# A nanobody against a MarR-family regulator

Target, a MarR-family DNA-binding transcriptional regulator from Bacillales: MHDTRDEAIGLFTSNTVKNIIRYLSVNIKNYDITPEQWTVLKRLSENDGINQKELANKAEKDQPTVTRILDILERKELVIKKKNEEDRRSFILFITDKGTALKEELTPVIEALWEENILAGISEEELEVYRKVLVKMNENLEKC

Starting nanobody (VHH): EVQLVESGGGLVQAGGSLRLSCVASGITLGNGPHAWYRQPPGNERDWVATIAADFVGYADSVKGRFTVSRDNAKNTLYLQMNSLEPEDTATYYCWDPKNKIWGQGTLVTVSS

Co-folded model of the target and the binder:
Amino acid sequence: MHDTRDEAIGLFTSNTVKNIIRYLSVNIKNYDITPEQWTVLKRLSENDGINQKELANKAEKDQPTVTRILDILERKELVIKKKNEEDRRSFILFITDKGTALKEELTPVIEALWEENILAGISEEELEVYRKVLVKMNENLEKC
Amino acid sequence: EVQLVESGGGLVQAGGSLRLSCVASGITLGNGPHAWYRQPPGNERDWVATIAADFVGYADSVKGRFTVSRDNAKNTLYLQMNSLEPEDTATYYCWDPKNKIWGQGTLVTVSS
Repeated sequence: MHDTRDEAIGLFTSNTVKNIIRYLSVNIKNYDITPEQWTVLKRLSENDGINQKELANKAEKDQPTVTRILDILERKELVIKKKNEEDRRSFILFITDKGTALKEELTPVIEALWEENILAGISEEELEVYRKVLVKMNENLEKC
Repeated sequence: EVQLVESGGGLVQAGGSLRLSCVASGITLGNGPHAWYRQPPGNERDWVATIAADFVGYADSVKGRFTVSRDNAKNTLYLQMNSLEPEDTATYYCWDPKNKIWGQGTLVTVSS
């Protein structure tokens, strides 16, 4: 299939995201956590004591995805689910001491991977333009 | 053969300081992630500090008192421990997550 210029931009963006996720996955594999699991854990650490709907929103993921990830994190003893006395269909979610320790340990590793590798050689000016382009694209796509 | 060898432990009075060293051989520390852990007597190993490139992180219990650093010319990881408390008594280990290698540990005992 022959792509137009604009379709090529979409393919480059999609491939770049896949490459970033693959790169992060490989480099944090020995911490026994995936990039998606990291995102959920980090958002919970910033917003302890929220329900799964709120966490899904903050992690910018759909609820089924967040529910699957939470089950994995619970099995790893990184989070706990407590019964919601006011809504028995939901859980109140908390990070554990083990989860906090992992989040704190991995934060500088993730920062280094971004600053020293993924974003190496890209100026702050270039990143700001890129951010503005992404914001504009998302605004164009929002309809309500 | 890949090895991590810690040194610098010993007996110190509360309020004192120690500097731990972890010399790597068979690998180059480089900018890769490395960490210090500690195991208090009769307890599990706890994370203490991590360094990756110029980014560092610390457990809450040691923030402001401990400093992790690396000297790539000497292929050595350091942990500067200040304002030591009896609760800091533990065997301290350096950890290479890439190769899944622990050092042998160095004992730090903090007396009151």

The site is helical and has two parts. One is the target's N30 and Y31. The other runs from E104 to E116, where the nonpolar P108, V109 and A112 lie among several glutamates. The binder's CDR3 meets the first part, while CDR1, CDR2 and the framework residues Y37 and W47 cover the second. Residues are numbered sequentially along each chain, without an antibody numbering scheme.

All structures and outcomes here are model predictions, and none has been tested at the bench. Each variant carries one substitution in the binder and is compared with the baseline, the best design up to that point.

## CDR2 and CDR1 along the acidic helix

Note: F55K, in CDR2, is expected to strengthen the complex with the target. F55 lies against the target's P108, E111, A112 and E115. Lysine keeps all of these in reach and forms a salt bridge with E115. Its methylene chain probably replaces the ring's packing, while its charged tip suits the acidic surroundings. The gain comes even though the binder's D54 now sits near the like charges of E115 and E116. K55 enters the baseline.

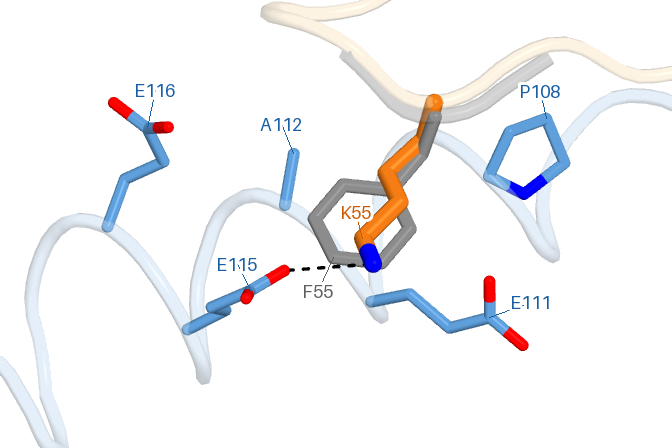
F55K beside the target's P108, E111, A112, E115 and E116, with the old side chain in gray, the new one in orange and target residues in blue. Throughout, dashed lines are the polar contacts of just the one model drawn; the text counts only contacts that most of the models share.

The A35P variant, altered in CDR1, seems in the model to bind much less strongly than the baseline. A35 only grazes the target's E105, yet with proline the complex has no reliable placement. Proline removes a backbone NH and restricts the chain, so the cost may lie in the nanobody's own structure. A35 stays.

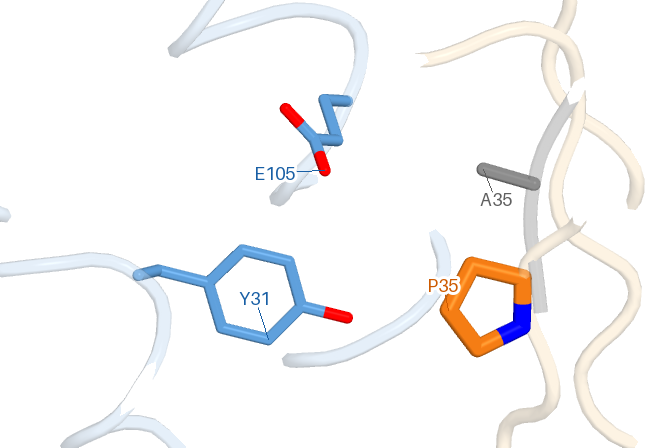
A35P, with the target's Y31 and E105.

Evaluating V56T, in CDR2, suggests essentially unchanged predicted binding. Valine and threonine both just brush the target's P108. They share a branched shape, and swapping a methyl for a hydroxyl appears to matter little at so marginal a contact. The baseline keeps valine.

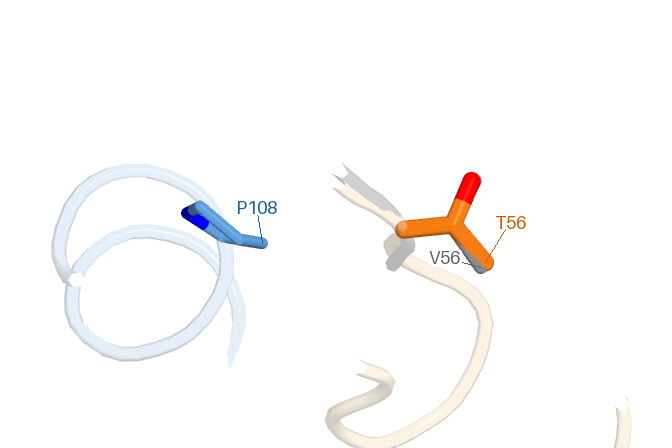
V56T, with the target's P108.

Once G57W is made in CDR2, the binder is predicted to grip the target far more loosely. G57 makes only glancing contact with the target's P108, and the tryptophan variant finds no dependable binding position. The indole may have no room, or the loop may need a backbone shape that glycine adopts most easily. G57 stays.

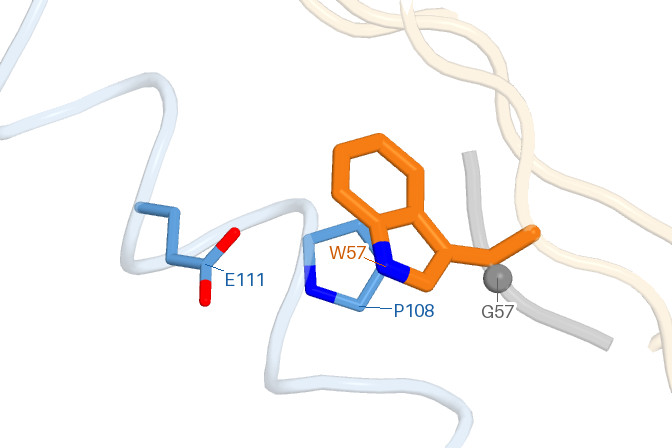
G57W, with the target's P108 and E111.

Note: V56D is expected to weaken the complex greatly. In place of valine's light touch on the target's P108, there is no settled arrangement of the two proteins. Since threonine is tolerated, polarity alone is an unlikely cause. A negative charge facing an acidic helix, or the loss of a branched side chain that supports CDR2, could explain it. The substitution is dropped.

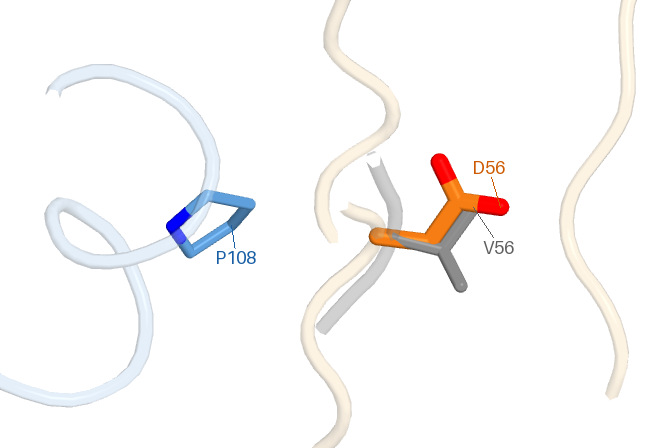
V56D laid onto the baseline's pose, with the target's P108.

The P33R variant, in CDR1, appears by prediction to bind far less strongly than the baseline. P33 rests on the target's V109, and with arginine the model cannot place the binder with confidence. Although the helix is acidic overall, this spot is nonpolar. A long, charged side chain probably fits it poorly, and the loop also loses proline's rigidity. P33 stays.

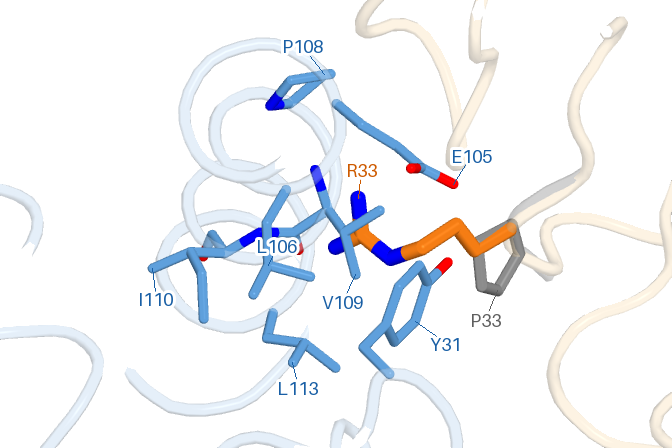
P33R laid onto the baseline's pose, with nearby target residues including Y31, E105, P108 and V109.

## CDR3 at N30 and Y31

Modelling K98P suggests better binding to the target. K98 hydrogen-bonds to the target's N30 through its backbone, and P98 does the same, so the lysine side chain is not needed for that bond. The contacts do not explain the gain. One possibility is that a second proline, directly after P97, holds CDR3 closer to its bound shape. P98 joins K55 in the baseline.

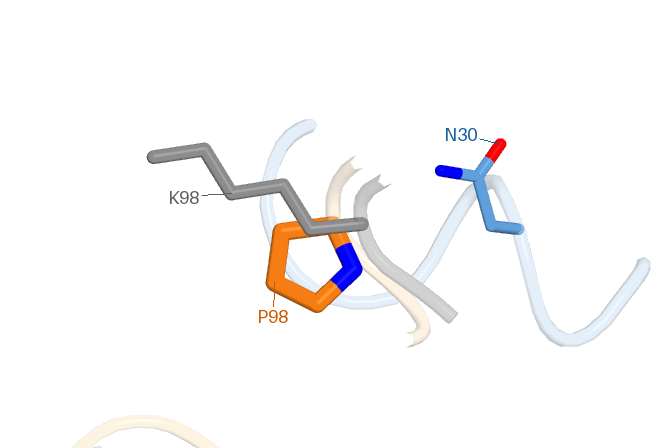
K98P, with the target's N30.

With P97Y in place, the binder is expected to hold the target much more loosely. P97 makes a backbone hydrogen bond to the target's N30 and sits against Y31, whereas the tyrosine variant has no trustworthy pose. Replacing a compact, rigid residue with a large aromatic one may disturb both the loop and its fit against Y31. P97 stays.

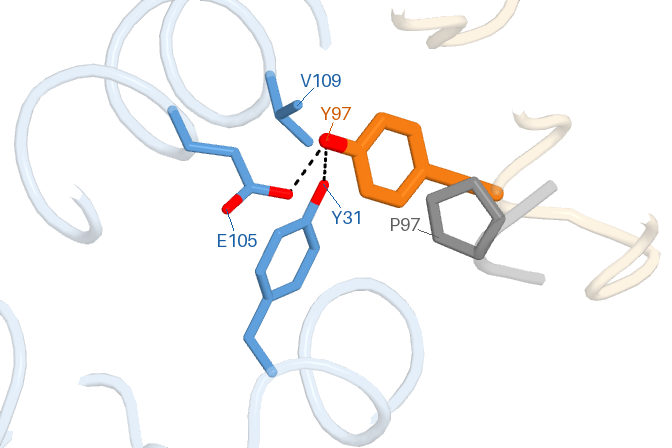
P97Y, with the target's Y31, E105 and V109.

## CDR2 around P108

Note: G57E is predicted to weaken the complex severely. Glycine's slight contact with the target's P108 gives way to an uncertain placement of the binder. Repulsion from the target's glutamates could contribute, but neutral tryptophan also fares badly here, which points toward size or backbone geometry. It is not carried forward.

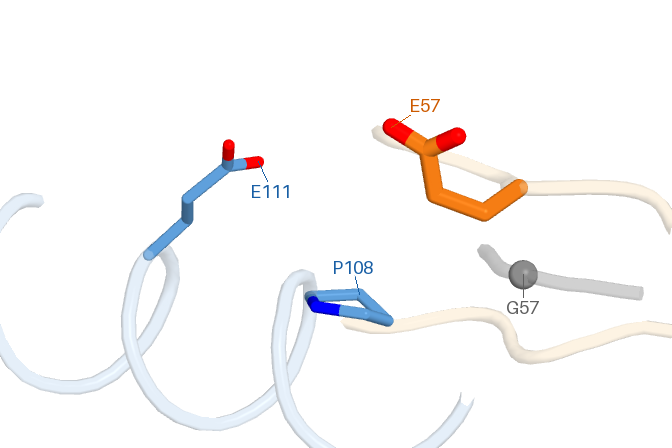
G57E, with the target's P108 and E111.

It seems from the model that G57M also binds much less strongly than the baseline. Methionine is flexible, uncharged and in principle a good partner for the ring of the target's P108, yet no convincing complex emerges. This supports the inference that position 57 has trouble accommodating a sizeable side chain, whatever its chemistry. Glycine remains.

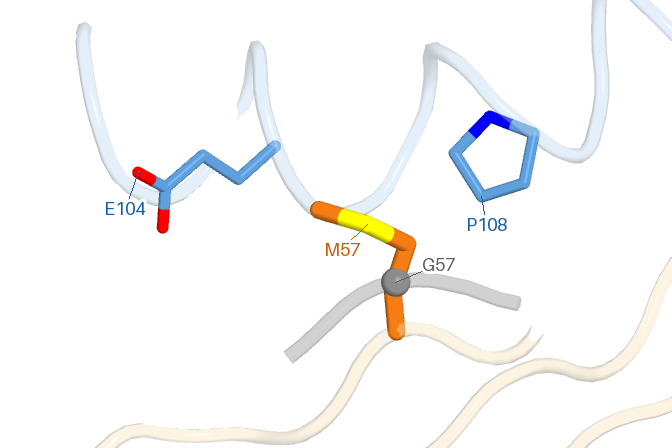
G57M, with the target's E104 and P108.

Assessing T50A, in CDR2, suggests about the same predicted binding. T50 leans on the target's P108, while A50 contacts E105 instead. Threonine's hydroxyl and extra methyl appear dispensable, perhaps because one small contact replaces another. With no clear gain, the baseline retains T50.

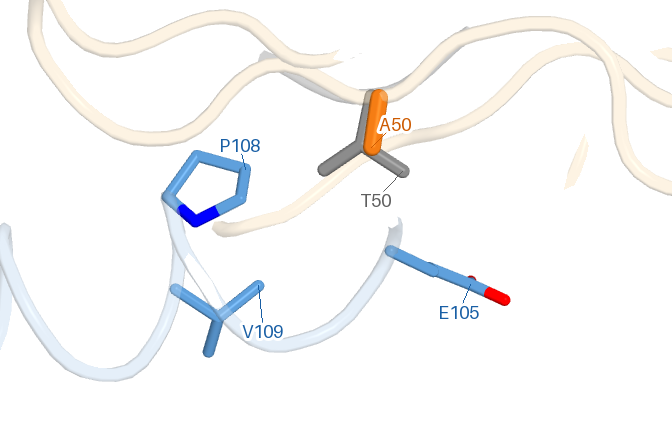
T50A, with the target's E105, P108 and V109.

## The CDR3 loop and its framework neighbors

Once P97V is made, the binder's computed grip on the target is looser than the baseline's. Valine preserves both the backbone hydrogen bond to the target's N30 and the packing on Y31, but the binder's Y37 no longer packs against the target's E105. Being close to proline in size may be why valine costs less than tyrosine. The remaining loss suggests that proline's ring helps set how the whole binder sits. P97 is kept.

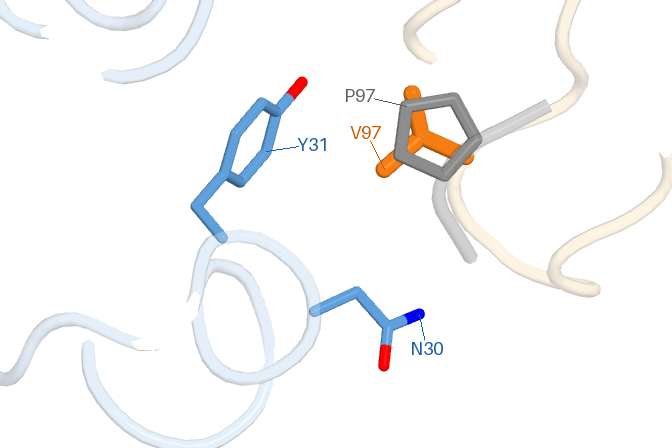
P97V, with the target's N30 and Y31.

Note: K100D, in CDR3, is expected to strengthen the complex. Both lysine and aspartate lie against the target's N30, and the new contacts appear elsewhere. The binder's W95 now packs on N30, W47 reaches the target's A101, and K55 adds packing to its salt bridge with E115. The shorter side chain may let the binder settle more closely, though size and charge change together and cannot be separated. Evidently an acidic site need not favor positive charge at every position. D100 joins K55 and P98 in the baseline.

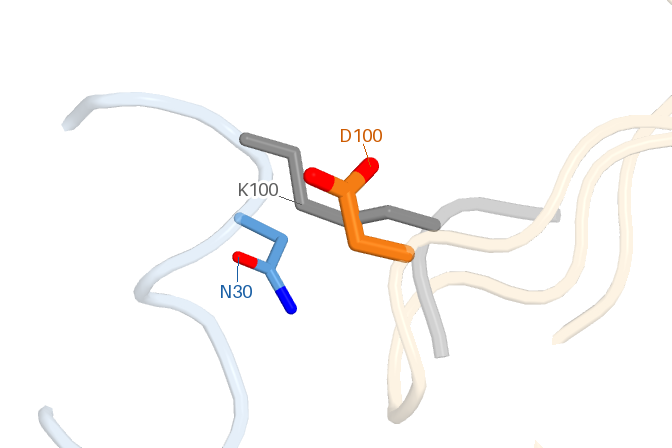
K100D, with the target's N30.

## The CDR2 flank and CDR1

The Y58F variant, in CDR2, seems in the model to bind about as strongly as the baseline. Y58 skims the target's E104, while F58 has no consistent contact with the target, and K55 loses its packing against E115. Neither that packing nor the tyrosine hydroxyl appears to count for much. Y58 stays.

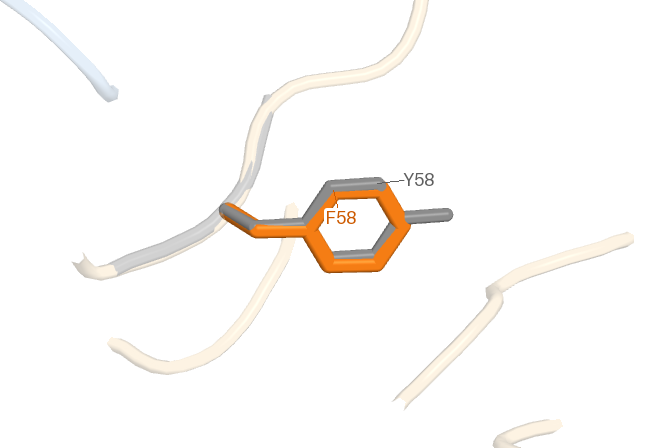
Y58F, with no target residue close enough to be drawn.

Modelling G57F suggests far poorer binding. Where glycine lightly meets the target's P108, phenylalanine leaves the binder without a well-defined position. As with tryptophan, glutamate and methionine, crowding or a strained CDR2 backbone is the likely reason. The baseline keeps G57.

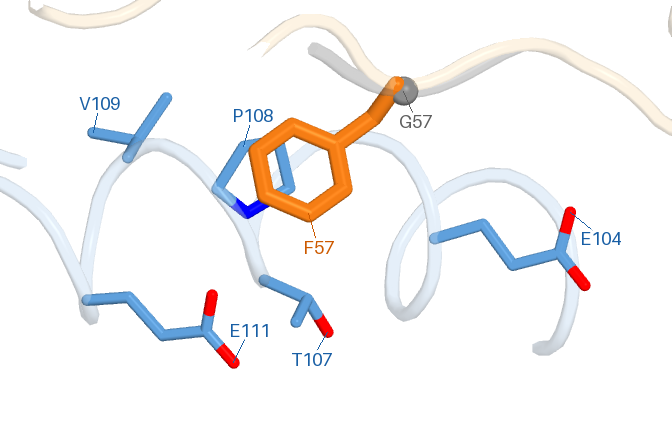
G57F laid onto the baseline's pose, with the target's E104, T107, P108, V109 and E111.

With P33L in CDR1, the binder is predicted to hold the target far more loosely. Leucine keeps proline's contact with the target's V109 and adds one with Y31. However, the binder's A52 loses V109 and W47 loses the target's A101, as if the larger residue were propping the surfaces apart. Since nonpolar leucine and charged arginine both do badly, proline's compactness or rigidity probably matters. P33 stays.

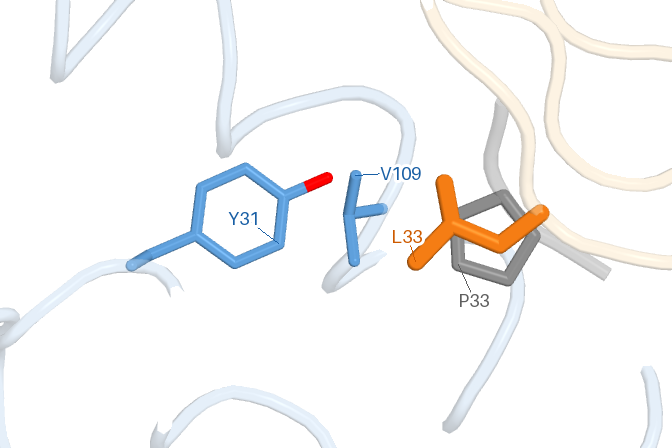
P33L, with the target's Y31 and V109.

## The whole interface

The best design carries F55K, K98P and K100D. It is predicted to bind far better than the starting nanobody, and its interface is modelled with confidence.

Final sequence: EVQLVESGGGLVQAGGSLRLSCVASGITLGNGPHAWYRQPPGNERDWVATIAADKVGYADSVKGRFTVSRDNAKNTLYLQMNSLEPEDTATYYCWDPPNDIWGQGTLVTVSS

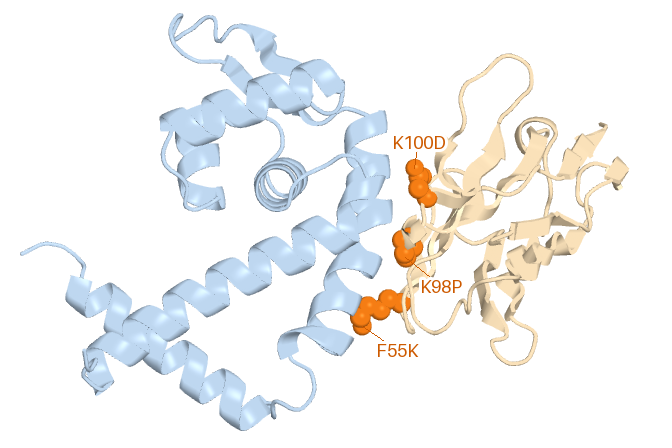
The final complex, with the target in pale blue, the binder in pale orange and the side chains that differ from the start as orange spheres.

## What the target wants from a binder

Along the acidic helix, the predictions favor compact residues over the nonpolar center and complementary groups toward the glutamates. The binder's P33 and A52 cover V109, and a small residue at 50, threonine or alanine, fits nearby. Lysine suits position 55, where it can lie across P108, E111 and A112 and pair with E115. The framework also contributes: Y37 hydrogen-bonds to E105, W47 packs on A101, E104 and E105, and K63 forms a salt bridge with E104. These framework positions are untested by substitution, as are the binder's D54 and D60, which remain near like charges on the target.

At the target's N30 and Y31, the predictions favor a CDR3 with prolines at 97 and 98 and aspartate rather than lysine at 100. P97 supplies a backbone hydrogen bond to N30 and packs on Y31, W95 lies against both, and D100 rests on N30.

The predictions disfavor larger residues in place of the binder's P33 or G57, tyrosine or valine at 97, proline at 35 and aspartate at 56. Conservative changes at 56 and 58 are tolerated but bring no clear gain. A residue that hardly contacts this target can still be hard to replace, so backbone shape and available room deserve as much attention as new contacts.